Client: The target is an ASCH domain-containing protein from Lyngbya, possibly just one domain of it: MVALSFSVFKQKLLSGEKTQTVRTPRKSPIKVGCKLQIYWKQRSPTQSQKLFDAECTKIQSILIDSQQRVYLDNTILSAEEVEHFSQLDGFDNSEDFFDYLGEFEGVVIHWKRLAELRK

The starting antibody Fv, numbered sequentially along each chain, is: VH: EVKLVESGGGLVQPGGSLTLSCATSGFTFSRNRMYWVRQTPEKRLEWVAYITDDGDSKYYSDAVKGRFTISRDNAKNTLFLQMSRLKSEDTAVYYCARLGYSMRAYWGQGTSVTVSS VL: DVVMTQTPLSLPVSLGDQASISCRSSQSLLADAGINLLHWYLQKPGQSPKLLIYKASNRASGVPDRFSGSGSGTDFTLKISRVEAEDLGVYFCSQFNYDEPPTFGGGTKLEIK

Consultant: All structures and binding effects here are computed, so experiments could tell a different story.

Client: What does light Y98L do? In CDR-L3, Tyr98 lies against the target's Phe9, Phe91, Asp92 and Asp96, hydrogen-bonding to both aspartates.

Consultant: The predicted effect is neutral, so the starting design remains the incumbent. Leucine keeps only the Phe9 contact, which suggests that the tyrosine's hydrogen bonds are dispensable here.

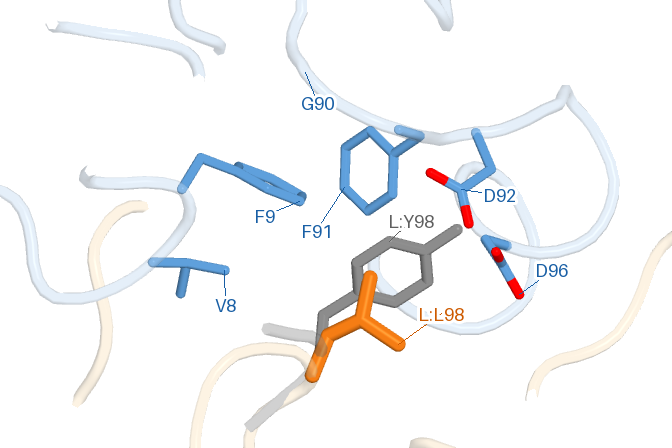
Light Y98L near target Phe9, Phe91, Asp92 and Asp96, with the old side chain gray, the new one orange and target residues blue. The close-ups each come from a single predicted structure, whose polar contacts are dashed; only those that persist from model to model count as bonds in the text.

Client: And light Y98N, replacing the same tyrosine?

Consultant: It is predicted to impair binding and is dropped. Asparagine only grazes target Phe9, Asp92 and Asp96. Unlike leucine, this small polar residue probably offers too little nonpolar surface to Phe9.

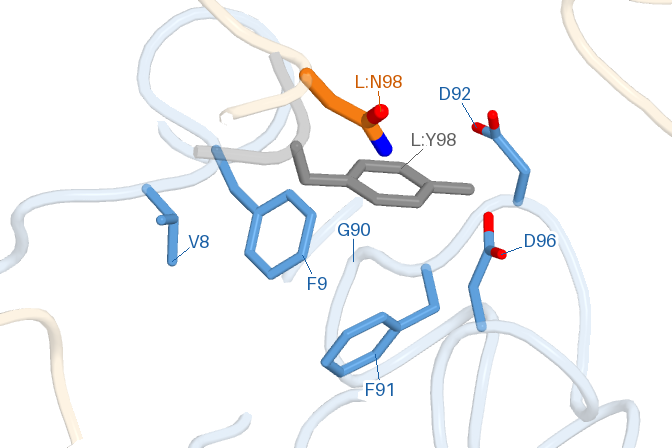
Light Y98N with target Phe9, Phe91, Asp92 and Asp96.

Client: What about heavy Y101N in CDR-H3? Tyr101 rests on target Asp99 and Tyr100, and makes a backbone hydrogen bond with Asp99.

Consultant: The predicted effect is positive, making this the incumbent. Asparagine loses the packing but keeps the hydrogen bond. Heavy Arg98 gains a salt bridge to target Asp99, and heavy Ser102 settles against that aspartate. Removing the ring may let the loop fit better around it.

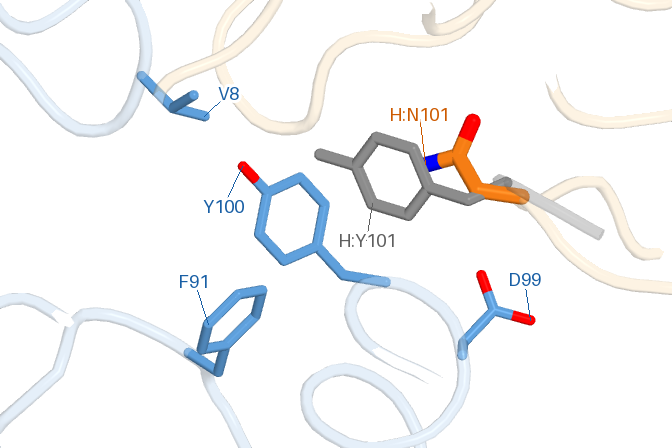
Heavy Y101N beside target Asp99 and Tyr100.

Client: The next trial combines heavy D53S, N101P and M103E. Asp53, in CDR-H2, hydrogen-bonds to target Asn93 but sits near the like-charged Asp92. Asn101 has its backbone bond to Asp99, and Met103 has no lasting contact.

Consultant: Together they are predicted to improve binding, and all are carried forward. Ser53 only brushes target Asp92, Pro101 lies against Asp99 and Tyr100, and Glu103 makes no stable contact. Heavy Arg104 gains a salt bridge to Asp99, while heavy Arg33 loses one to Asp92. Relief of charge repulsion at heavy 53 is plausible, but this trial cannot apportion credit.

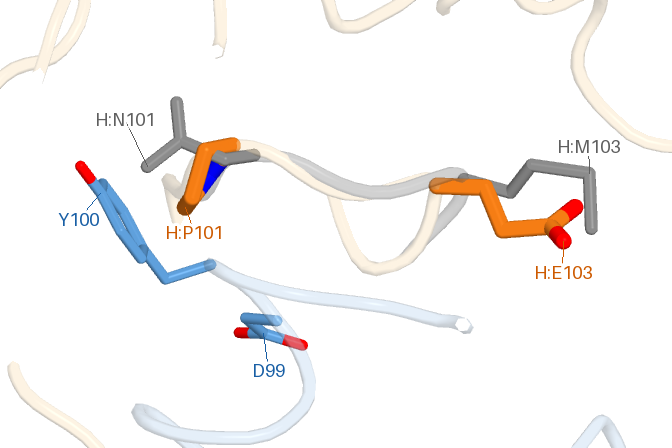
Heavy N101P and M103E with target Asp99 and Tyr100.

Client: How does light D32I fare? This CDR-L1 aspartate touches target Phe6, forms a salt bridge with Arg23, and hydrogen-bonds to Ser7 and, through the backbone, Tyr100.

Consultant: The mutation is predicted to impair binding, so Asp32 stays. Isoleucine fits against target Phe6, Val8, Arg23 and Tyr100 and keeps the backbone bond, but loses the salt bridge and the Ser7 bonds. Added nonpolar contact apparently cannot replace them.

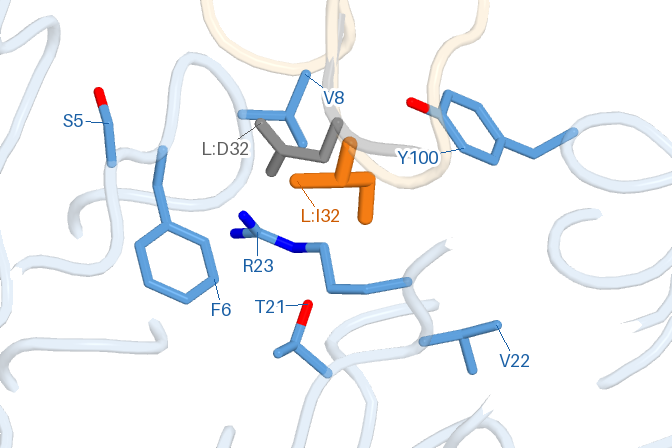
Light D32I among target Phe6, Val8, Arg23 and Tyr100.

Client: And light E100D, shortening the CDR-L3 side chain that forms a salt bridge with target Lys41?

Consultant: Predicted binding is essentially unchanged, and the incumbent keeps Glu100. Aspartate makes the same salt bridge, so either length of acid seems to serve.

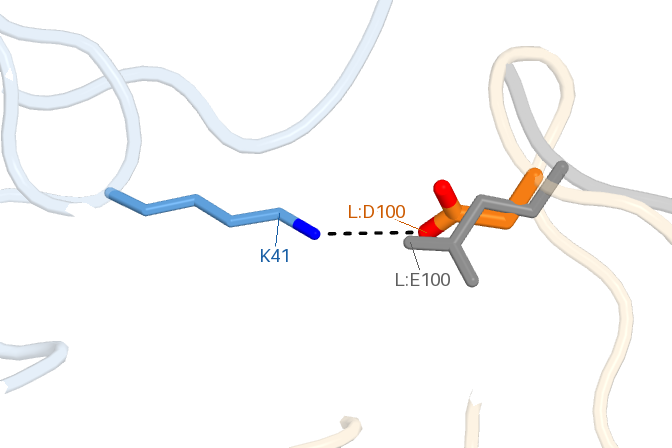
Light E100D beside target Lys41.

Client: What happens with light Y98M? In the incumbent, Tyr98 contacts target Val8, Phe9, Phe91, Asp96 and Tyr100, and hydrogen-bonds to the Asp96 backbone.

Consultant: Here the predicted effect is negative, and tyrosine stays. Methionine reaches target Phe91, Asp96 and Tyr100 but loses Val8, Phe9 and the hydrogen bond. Heavy Arg98 also loses a salt bridge to Asp96. Hydrophobicity alone seems insufficient: tyrosine and leucine both sit against Phe9, whereas asparagine and methionine do not, although methionine is judged in a different background.

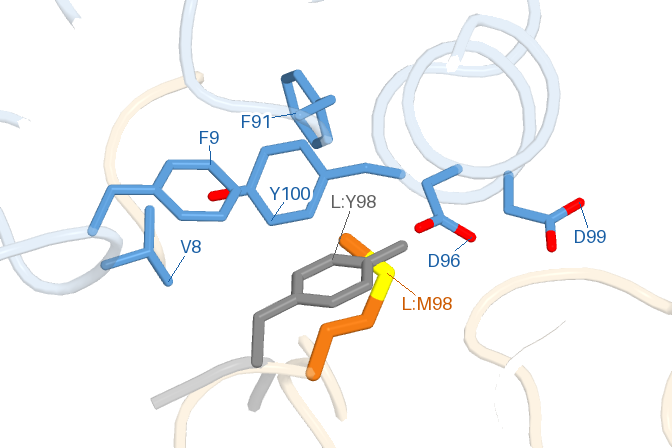
Light Y98M among target Val8, Phe9, Phe91, Asp96 and Tyr100.

Client: What of light K55I in CDR-L2? Lys55 hydrogen-bonds to the backbone of target Asp99 and Tyr100, and leans on Tyr100.

Consultant: That is predicted to impair binding severely and is discarded. Isoleucine scarcely reaches Asp99, and across the interface heavy Arg31 loses its salt bridge to target Glu95. Lysine's long, charged side chain can donate hydrogen bonds to backbone carbonyls, which probably anchors this end of the target helix.

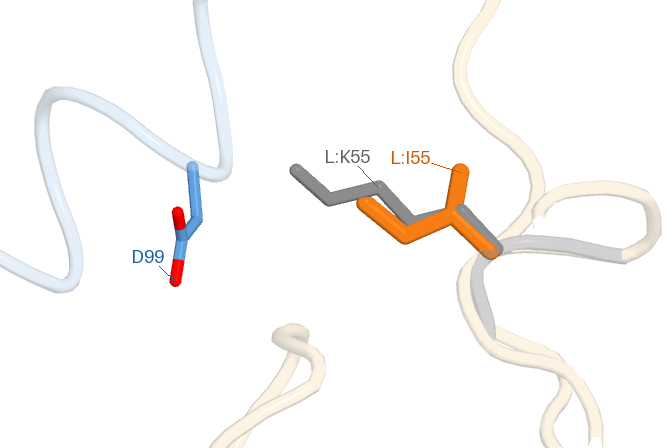
Light K55I near target Asp99, with the old binder laid onto the new pose.

Client: Would light D32N differ from the isoleucine? It replaces the aspartate that engages target Phe6, Ser7, Arg23 and Tyr100 with a similar shape lacking the charge.

Consultant: Its predicted effect is also negative, so Asp32 remains. Asparagine hydrogen-bonds to Arg23 and keeps the backbone bond to Tyr100, but loses the salt bridge and the contacts with Phe6 and Ser7. Both replacements point to a need for the carboxylate.

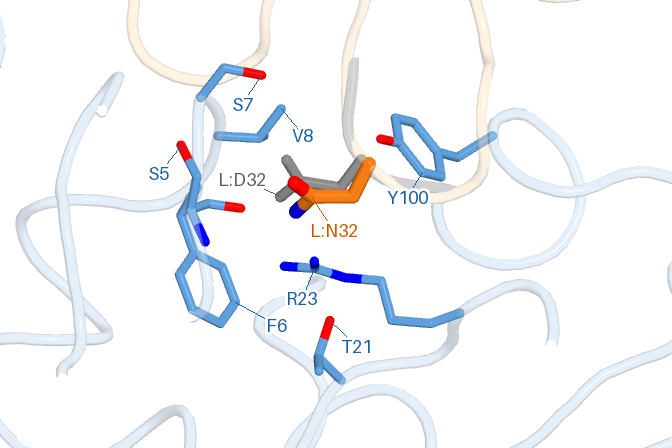
Light D32N with target Phe6, Ser7, Arg23 and Tyr100.

Client: And light D99P? This CDR-L3 aspartate nestles against target Val8, Phe9 and Trp40, and hydrogen-bonds to the backbone of Phe9 and Lys10.

Consultant: The predicted effect is strongly negative, and the incumbent stands. Proline retains only the Phe9 contact, and neighbouring light Tyr98 loses touch with target Val8. Proline's side chain cannot accept hydrogen bonds and its ring constrains the loop, either of which could matter.

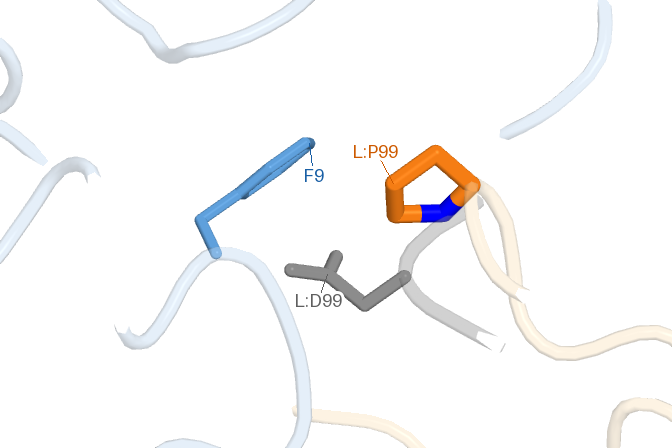
Light D99P beside target Phe9, with the old binder laid onto the new pose.

Client: What about light G34D, where the CDR-L1 glycine has no consistent target contact?

Consultant: This mutation is predicted to improve binding and joins the incumbent. Asp34 touches target Thr24 and hydrogen-bonds to it, although light Ala31 loses contact with target Tyr100. The gain likely comes from reaching a polar partner that glycine leaves unused.

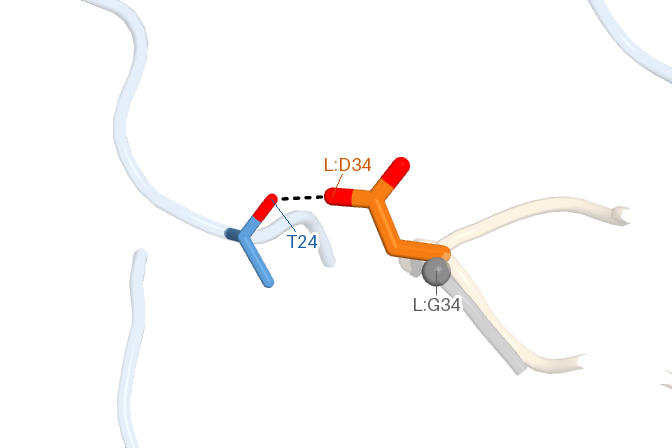
Light G34D beside target Thr24.

Client: Nearby in CDR-L1, Leu30 only skims target Ser7. What does light L30K do?

Consultant: The predicted effect is negligible, so leucine is retained. Lysine skims Ser7 just as lightly, suggesting that this position is too peripheral for the new charge to matter.

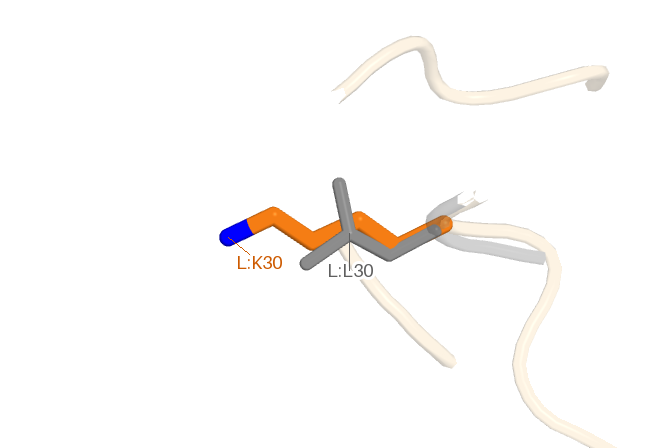
Light L30K, with no target residue close enough to be drawn.

Client: How about heavy P101N, returning to asparagine where proline rests on target Asp99 and Tyr100?

Consultant: Binding is predicted to stay about the same, and Pro101 remains. Asparagine makes only glancing contact with those residues, so proline's packing seems inessential. This hints that the earlier combined gain owes more to heavy D53S or M103E, though neither is tested alone.

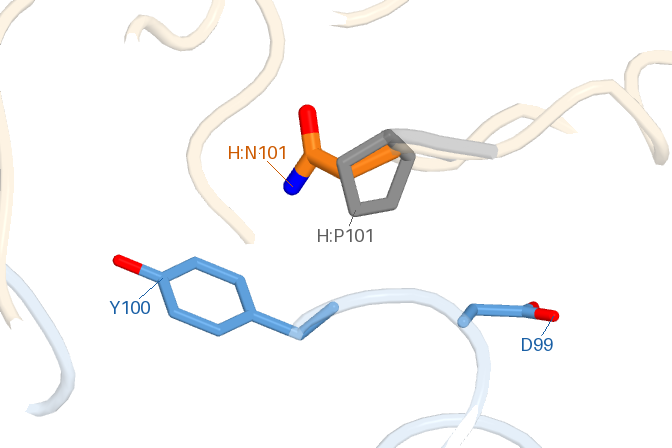
Heavy P101N with target Asp99 and Tyr100.

Client: And light L37K? In CDR-L1, Leu37 sits against target Tyr100.

Consultant: It is predicted to impair binding and is not kept. Lysine still touches Tyr100 and adds a hydrogen bond to its backbone, but light Ile35 loses its contact with that tyrosine and light Asp32 loses its backbone bond to it. The charged residue may unsettle the loop's fit around the ring.

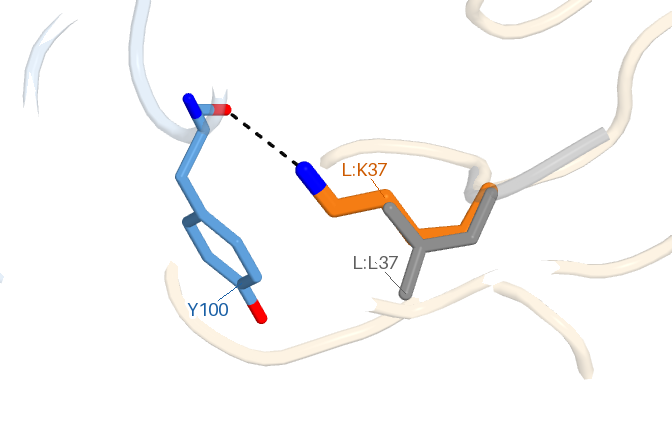
Light L37K beside target Tyr100.

Client: Which design is best overall?

Consultant: The one carrying heavy D53S, Y101P and M103E with light G34D. It is predicted to improve binding greatly over the start, and its interface is modelled with confidence: VH: EVKLVESGGGLVQPGGSLTLSCATSGFTFSRNRMYWVRQTPEKRLEWVAYITSDGDSKYYSDAVKGRFTISRDNAKNTLFLQMSRLKSEDTAVYYCARLGPSERAYWGQGTSVTVSS VL: DVVMTQTPLSLPVSLGDQASISCRSSQSLLADADINLLHWYLQKPGQSPKLLIYKASNRASGVPDRFSGSGSGTDFTLKISRVEAEDLGVYFCSQFNYDEPPTFGGGTKLEIK

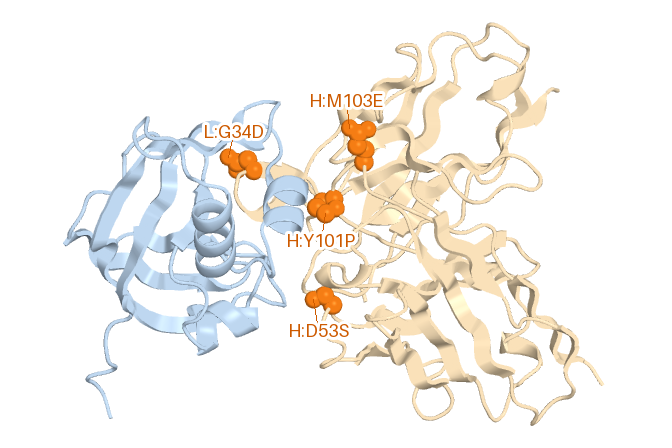
The whole final complex, with the target pale blue, the binder pale orange and side chains that differ from the start as orange spheres.

Client: So what does this target want from a binder?

Consultant: The predictions favor positive charge facing its acidic surface. Heavy Arg31, Arg98 and Arg104 between them pair with target Glu83, Glu95, Asp96 and Asp99, though none is tested by mutation. Light 55 favors lysine, which holds the backbone of target Asp99 and Tyr100.

Elsewhere they favor acids on the light chain: Asp32 for target Ser7 and Arg23, Asp34 for Thr24, Asp99 for the backbone of Phe9 and Lys10, and either acid at light 100 for Lys41. Light 98 suits a side chain that packs against target Phe9, light 37 suits leucine beside target Tyr100, and heavy 101 suits something smaller than tyrosine.

They disfavor neutralizing light Asp32, isoleucine at light 55, proline at light 99, lysine at light 37, and asparagine or methionine at light 98. An acid at heavy 53, facing target Asp92, may also be worth avoiding, though that evidence is indirect.